# A nanobody against the putative lipoprotein YbaY

The nanobody covered a surface of Halomonas YbaY, a putative lipoprotein, made largely of loops, where hydrophobic side chains lay among charged residues and accessible backbone groups. All structures and outcomes described here were computed, not measured.

Target sequence: MLPFATYLVHGVLILGQEVASFSGATVRVYIEEVSRMDAPAEILAKESISDVHHQAGKASCLDFALRAGPVDPAAHYSVRAHVDLDNNGKLDPGDLVTVESYPVLTFGHPDHVTLHVRKVE

Starting nanobody, numbered sequentially along its chain: QVQLQESGGGLVQAGGSLRLSCAVSGSSLIPNWVGWYRQAPGKQREFVASIISSGSTDYRDSVKGRFTISRDNAKNTVYLQMNSLKPEDTAVYYCNAHFISVRDDYRIPNYWGQGTQVTVSS

A model of the two together, with the target as the first chain:
């Protein structure tokens, strides 16, 4: 892994049939350095996709790509997503977020992920 | 404080089996994600296998069919069953656990164990 290289991470965000309908949402996707409990995560890459819609009862997906670099080969990086239903940039109850870790980039992890989201309670 | 303790390493002949354990202590919470990694001398640490809290697994291609990751939530312990071991599996094996918090902001704190040595003789 070259220390100054730019990497392309691809993925799909799955919106399952169980996900309630919404319109006009902003989907925010991040690659973050995964931190210890006592430190904030550092964002390596960020993308936003506006005007996203979903119909309950149908499965749909949203393709995305992020350019990231440089990386620390000893660090963990993970992809997360936030479906921001009211477009306020905040994580609010009712929004959708990833609730699993999706490691990428270092330690031989892939550059492609399939993301699943759950409703914030 | 969360701590991870690996155990079950040792010396084994090629074709043999070992079972590694990763015990999580210092929290009653189940990790959202646990992964096994390995590092041979002079090489970079590499991903081996992972399991999420719901039980779904993933594997490095070179270990698929030989290694099985599993979990016992009652003991907060993750296992790596290693069968048909090869000399190239010789490494220190580490577990890594991720906990996801969404309370004030989205966080993924992670913790490493100290490692357990696996040596596969030809």
């Amino acid at each position: 892994m070259l220390p100054f290289a730019t990497y392309l991470v691809h993925g799909v965000l799955i919106l399952g049939q169980e996900v309630a309908s919404f319109s006009g949402a902003t989907v925010r996707v991040y690659i973050e350095e995964v931190s210890r409990m006592d430190a904030p995560a550092e964002i390596l890459a960020k993308e936003s996709i506006s005007d996203v819609h979903h119909q309950a009862g149908k499965a749909s997906c949203l393709d995305f790509a992020l350019r990231a670099g440089p990386v620390d080969p000893a660090a963990h990086y993970s992809v997360r997503a936030h479906v921001d239903l009211d477009n306020n940039g905040k994580l609010d109850p009712g929004d959708l977020v990833t609730v699993e870790s999706y490691p990428v980039l270092t330690f031989g992890h892939p550059d492609h992920v399939t993301l699943h989201v759950r409703k914030v309670e | 404080q969360v701590q991870l303790q690996e155990s079950g390493g040792g010396l084994v002949q090629a074709g043999g089996s070992l079972r590694l354990s990763c015990a999580v202590s210092g929290s009653s919470l189940i990790p959202n994600w646990v992964g096994w990694y390995r590092q041979a001398p002079g090489k970079q640490r590499e991903f081996v296998a992972s399991i999420i809290s719901s039980g779904s697994t993933d594997y490095r291609d070179s270990v698929k069919g030989r290694f099985t990751i599993s979990r016992d939530n009652a003991k907060n312990t993750v296992y790596l069953q290693m069968n048909s071991l090869k000399p190239e599996d010789t490494a220190v094996y580490y577990c890594n656990a991720h906990f996801i918090s969404v309370r004030d902001d989205y966080r993924i704190p992670n913790y490493w164990g100290q490692g357990t040595q696996v040596t596969v003789s030809s």

The binder's framework residues Tyr37, Arg45, Phe47 and Trp112 covered target His76, Phe107 and His109. Its first two binding loops, CDR1 and CDR2, met the target stretch from Val99 to Pro103, while CDR3 reached from target Leu91 to the Val34–Met37 loop. Each step mutated the parent, meaning the best design up to that point.

## 1. Pro109Gln

Binder Pro109, in CDR3, rested against target Met37. Pro109Gln improved predicted affinity for the target and was carried forward. Glutamine kept the contact and added a hydrogen bond to the Met37 backbone, a plausible source of the gain, since proline cannot donate one. Binder Tyr106 also shifted from target Arg80 and Thr98 to Val97, Val99 and Val120.

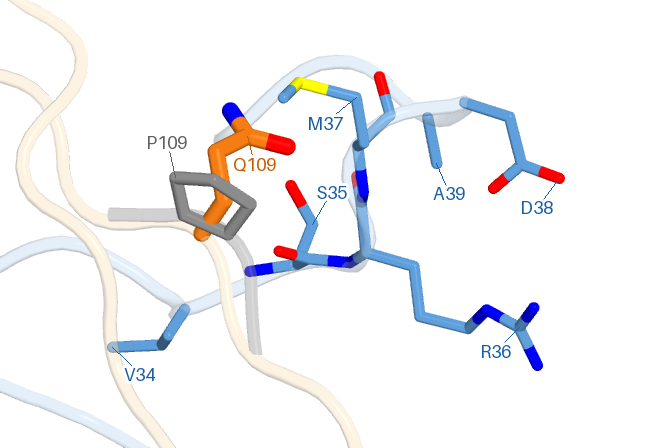
Pro109Gln beside target Val34 to Ala39, with the old side chain gray, the new one orange and target residues blue. Each close-up shows one of several predicted models, with close polar atoms joined by dashes; the discussion ignores those that don't recur across predictions.

## 2. Asn96Leu + Ile100Asn

In CDR3, Asn96 grazed target His76 and Ile100 lay against target Val99. Judged against the parent, Asn96Leu + Ile100Asn conferred greatly diminished predicted binding and was discarded. No reliable pose emerged. A polar amide may have suited Val99 poorly, but neither mutation was tested alone.

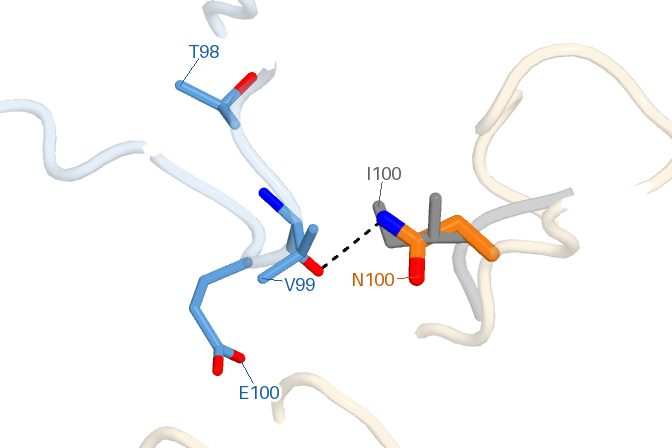
Ile100Asn beside target Thr98, Val99 and Glu100.

## 3. Ile52Leu + Arg107Thr

Ile52 in CDR2 touched target Glu100, and Arg107 in CDR3 formed a salt bridge with target Glu32. With Ile52Leu + Arg107Thr, predicted binding deteriorated, and the parent stood. Leucine still reached Glu100, whereas the short, neutral threonine made no lasting target contact. Loss of the charge pair was the likelier cause.

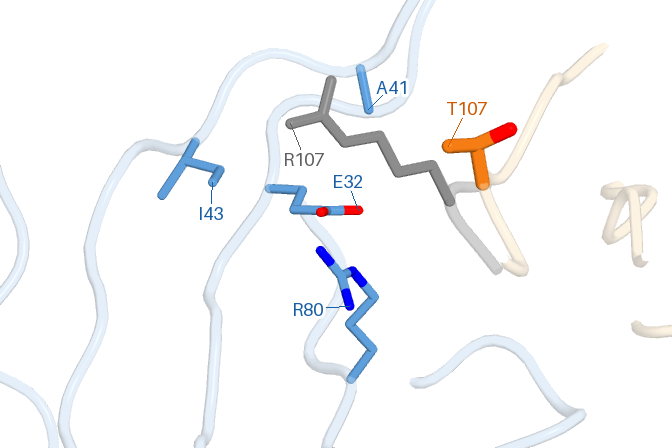
Arg107Thr with target Glu32, Ala41, Ile43 and Arg80.

## 4. Ile100Tyr + Tyr111His

CDR3 residues Ile100 and Tyr111 leaned on target Val99 and Met37, respectively. The Ile100Tyr + Tyr111His variant was predicted to be a weaker binder than the parent and was dropped. Both contacts survived, and the new tyrosine hydrogen-bonded to the backbone of target Glu100 and Ser101. Binder Trp112 lost target His76 as binder Trp33 and His98 gained it, so the contacts offered no clear explanation.

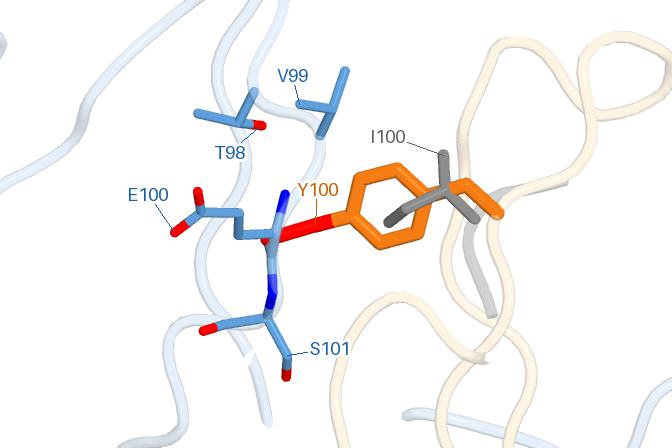
Ile100Tyr beside target Thr98 to Ser101.

## 5. Asn110Glu

Asn110 in CDR3 touched target Val34 and hydrogen-bonded to the backbone of Val34 and Ser35. Asn110Glu improved computed affinity and joined the parent. Glutamate gave up the amide's hydrogen bonds but preserved the backbone pairing with Ser35, reached target Arg36 and hydrogen-bonded to target His76. A carboxylate probably suited this setting between arginine and histidine.

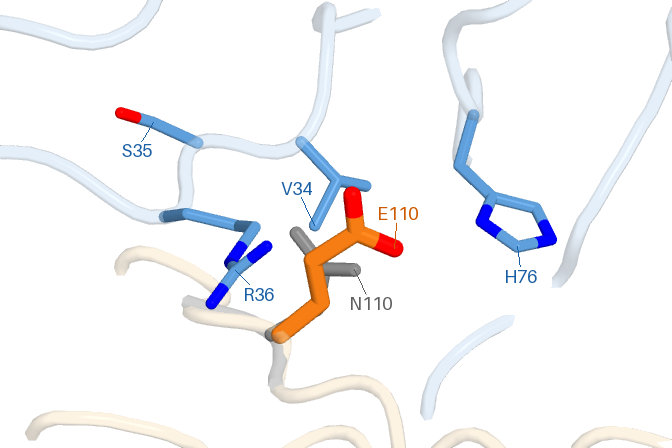
Asn110Glu among target Val34, Ser35, Arg36 and His76.

## 6. Tyr106Arg

Tyr106 in CDR3 lay across target Val97, Val99 and Val120. Compared with the parent, Tyr106Arg conferred much poorer predicted binding and was rejected. Arginine only brushed target Leu91, Val97 and Thr98, and neighbouring binder residues Asp105 and Arg107 lost hydrogen bonds to the target. The valine patch apparently favored a broad aromatic ring over a flexible, charged chain.

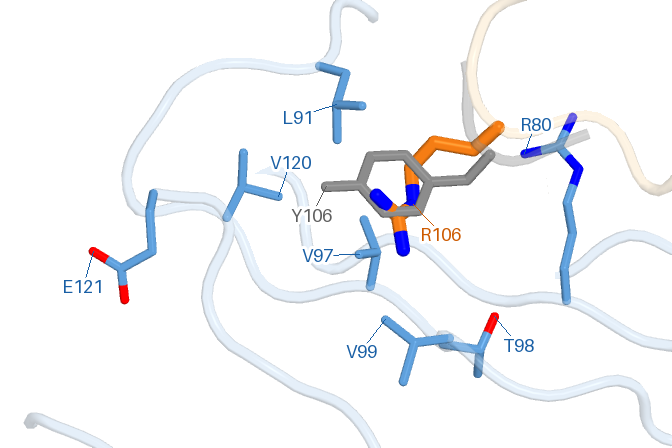
Tyr106Arg with target Leu91, Val97, Thr98, Val99 and Val120.

## 7. Asn32Phe + Ile100Val

Both binder positions met target Val99, Asn32 in CDR1 by hydrogen-bonding to its backbone and Ile100 by packing. With Asn32Phe + Ile100Val, modelled binding deteriorated sharply, so the parent remained. The complex could not be placed with confidence. Phenylalanine's side chain cannot supply that hydrogen bond, although shortening residue 100 may also have mattered.

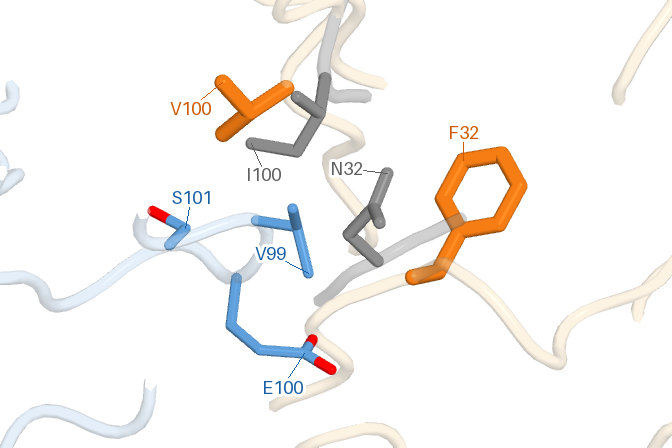
Asn32Phe + Ile100Val beside target Val99, Glu100 and Ser101.

## 8. Glu110Phe

Binder Glu110 lay along target Val34 to Arg36 and hydrogen-bonded to target His76. The Glu110Phe variant was predicted to bind far more weakly than the parent and was set aside. Phenylalanine held on to the loop but lost the His76 bond, while binder Tyr37 lost its own bond to His76 and binder His98 its packing there. The bulky ring seemed to disrupt a polar network around that target histidine.

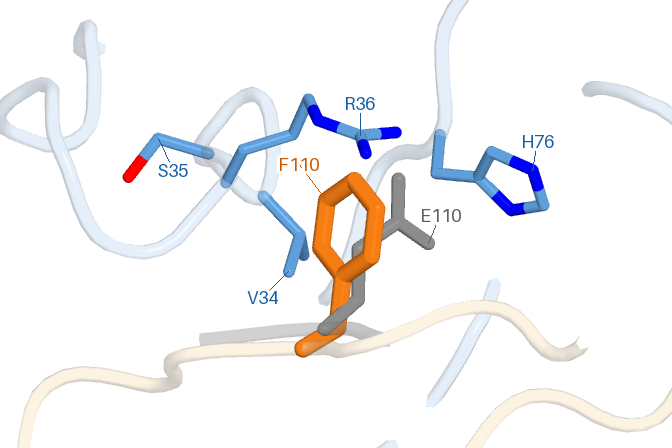
Glu110Phe among target Val34, Ser35, Arg36 and His76.

## 9. Ile52His + Ile108Arg

Binder Ile52 touched target Glu100, while Ile108 in CDR3 sat among target Val34, Arg80 and Ser101. Ile52His + Ile108Arg greatly weakened predicted affinity and was not kept. Both new residues hydrogen-bonded to Ser101, but binder Tyr37 and His98 lost contact with target His76. Placing a positive charge near Arg80 may have been costly, though this step did not isolate it.

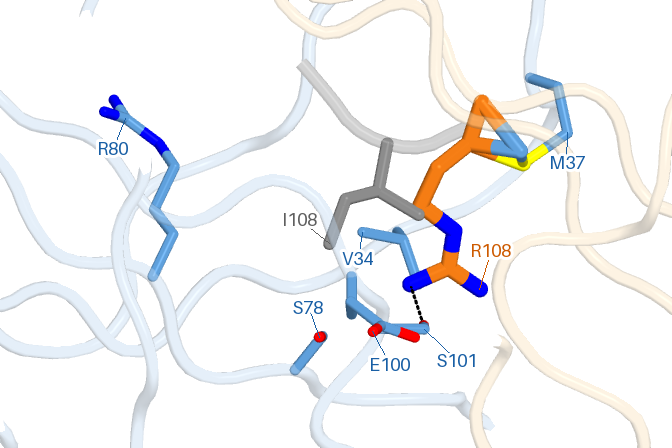
Ile108Arg with target Val34, Ser78, Arg80 and Ser101.

## 10. Ile100Leu + Ile108Leu

Binder Ile100 met target Val99, and binder Ile108 met target Val34, Arg80 and Ser101. Judged against the parent, Ile100Leu + Ile108Leu conferred improved predicted binding, and both mutations were retained. Leu100 stayed on Val99; Leu108 touched Ser101 and paired its backbone with that of target Ser35. Binder Arg107 regained its salt bridge to target Glu32, albeit near the like charge of Arg80. Different branching perhaps let CDR3 settle better while remaining hydrophobic.

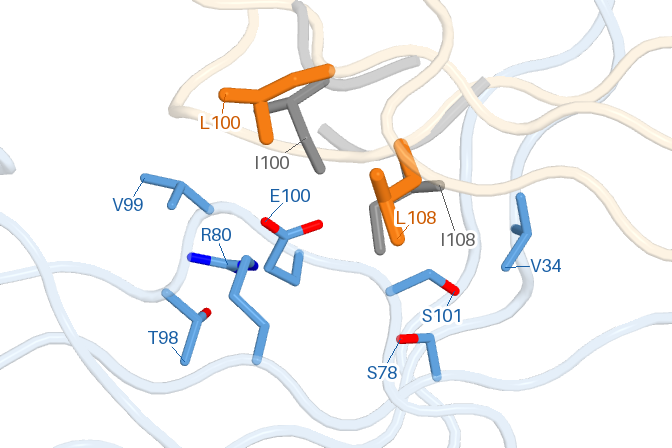
Ile100Leu + Ile108Leu with target Val34, Arg80, Val99 and Ser101.

## 11. Asn32Leu + Gln109Pro

Binder Asn32 hydrogen-bonded to the target Val99 backbone, while binder Gln109 now only skimmed target Val34, Ser35 and Met37. Relative to the parent, predicted binding fell steeply with Asn32Leu + Gln109Pro, and the pair was discarded. There was no trustworthy pose to inspect. Either mutation could have contributed, since one removed a polar side chain and the other reversed step 1.

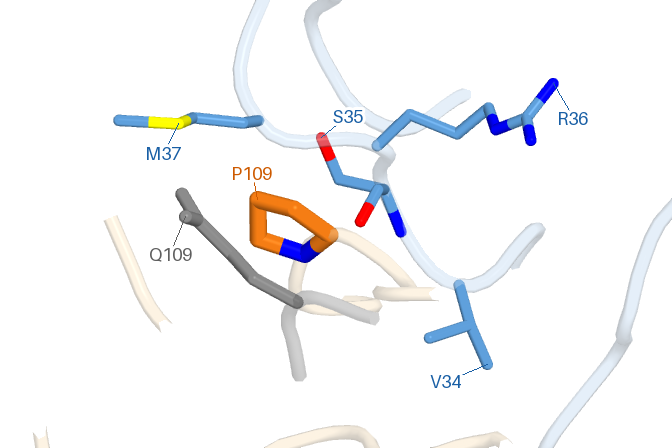
Gln109Pro, laid onto the parent's pose, beside target Val34 to Met37.

## 12. Glu110Leu

Binder Glu110 still linked the target's Val34–Arg36 segment to target His76. The Glu110Leu variant was a weaker predicted binder than the parent, so glutamate stayed. Leucine kept the backbone pairing with target Ser35 and touched His76, but could not hydrogen-bond to it. Binder Tyr37 again lost its His76 bond, suggesting that nonpolar packing could not replace the carboxylate.

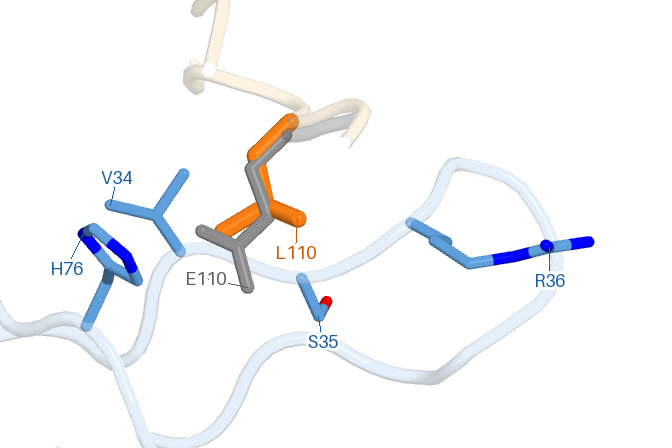
Glu110Leu among target Val34, Ser35, Arg36 and His76.

## 13. Ser54Asn + His98Thr

Ser54 in CDR2 scarcely reached target Glu100; His98 in CDR3 nestled among target Val34, His76 and Ser101, hydrogen-bonding to the last. Ser54Asn + His98Thr weakened computed affinity and was dropped. Asparagine found no consistent partner, threonine only grazed Val34 and Ser101, and binder Arg107 lost its salt bridge. Removing the well-connected histidine was probably the greater cost.

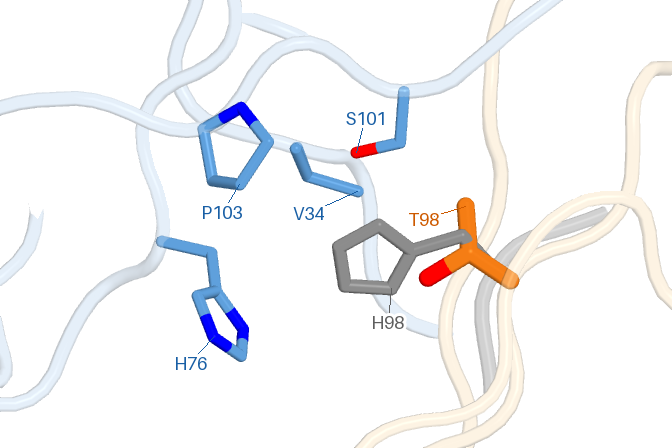
His98Thr with target Val34, His76, Ser101 and Pro103.

## 14. Asn32Ser + Trp33Tyr

In CDR1, Asn32 hydrogen-bonded to the target Val99 backbone and Trp33 covered target Ser101, Pro103 and His109. Against the parent, Asn32Ser + Trp33Tyr conferred improved modelled binding and was adopted. Serine preserved the hydrogen bond, tyrosine kept Ser101 and Pro103 but released His109, and binder Leu108 gained target Val34. The smaller pair may have fitted better while offering similar chemistry, though their contributions could not be separated.

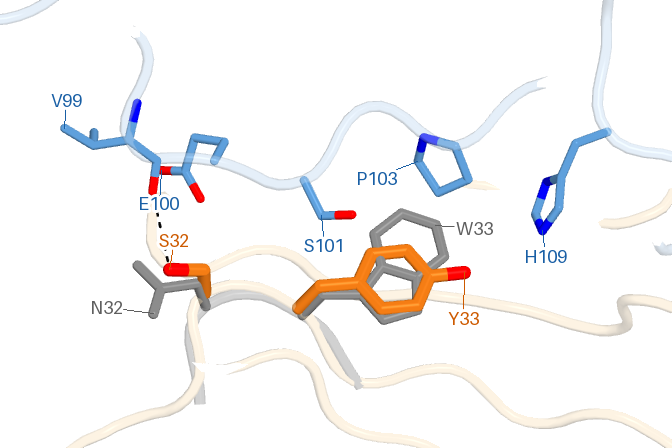
Asn32Ser + Trp33Tyr with target Val99, Ser101, Pro103 and His109.

## 15. Ile52Ala

Binder Ile52 still rested on target Glu100. With Ile52Ala, predicted binding persisted essentially unchanged, and the parent was kept. Alanine hardly reached Glu100, but binder Ser54 gained a hydrogen bond to it. Either the isoleucine contributed little or the new bond compensated for its loss.

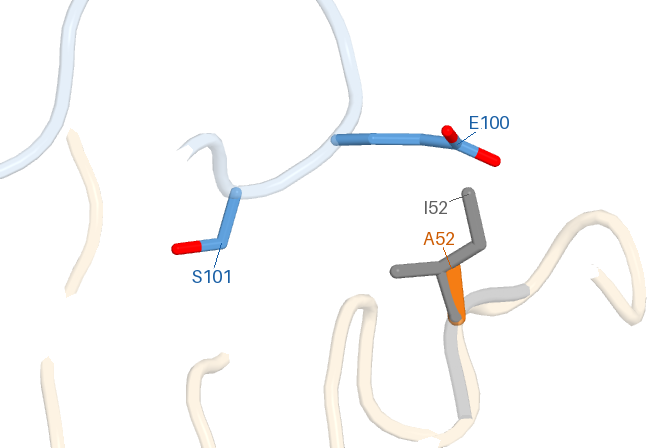
Ile52Ala beside target Glu100 and Ser101.

## What YbaY favored in a binder

The best design came from step 14 and carried Asn32Ser + Trp33Tyr + Ile100Leu + Ile108Leu + Pro109Gln + Asn110Glu. It was predicted to bind far better than the starting nanobody, through a confidently modelled interface.

Final sequence: QVQLQESGGGLVQAGGSLRLSCAVSGSSLIPSYVGWYRQAPGKQREFVASIISSGSTDYRDSVKGRFTISRDNAKNTVYLQMNSLKPEDTAVYYCNAHFLSVRDDYRLQEYWGQGTQVTVSS

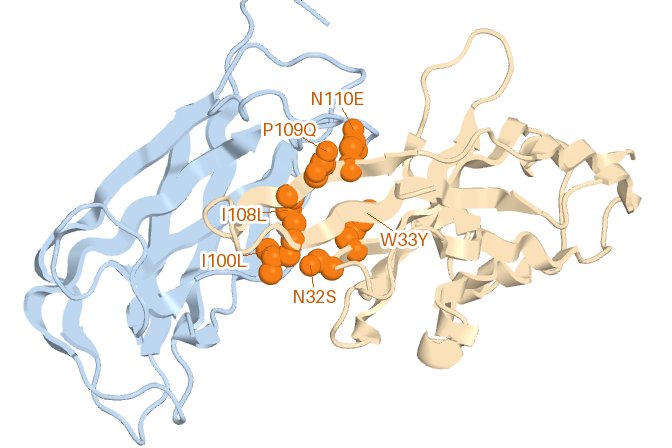
The final complex, with the target pale blue, the binder pale orange and side chains that differ from the start as orange spheres.

The predictions favored hydrophobic packing framed by well-placed hydrogen bonds. Single mutations gave the clearest evidence, supporting an aromatic ring at binder position 106 for the target's valine patch, glutamate at 110 between target Arg36 and His76, and glutamine over proline at 109. Paired mutations suggested a small polar residue at binder position 32, tyrosine at 33, histidine at 98, leucines at 100 and 108, and arginine at 107 near target Glu32. Framework Tyr37, Arg45, Phe47 and Trp112 continued to cover target His76, Phe107 and His109 but were never varied, while binder position 52 tolerated alanine.

The predictions disfavored arginine at binder position 106 and nonpolar replacements at 110. Less certainly, they argued against hydrophobic residues at 32, positive charge at 108 and shortened side chains at 98 or 107. Extra hydrogen bonds did not ensure better predicted binding, and several weaker variants had lost contacts around target His76, which made that network appear worth preserving.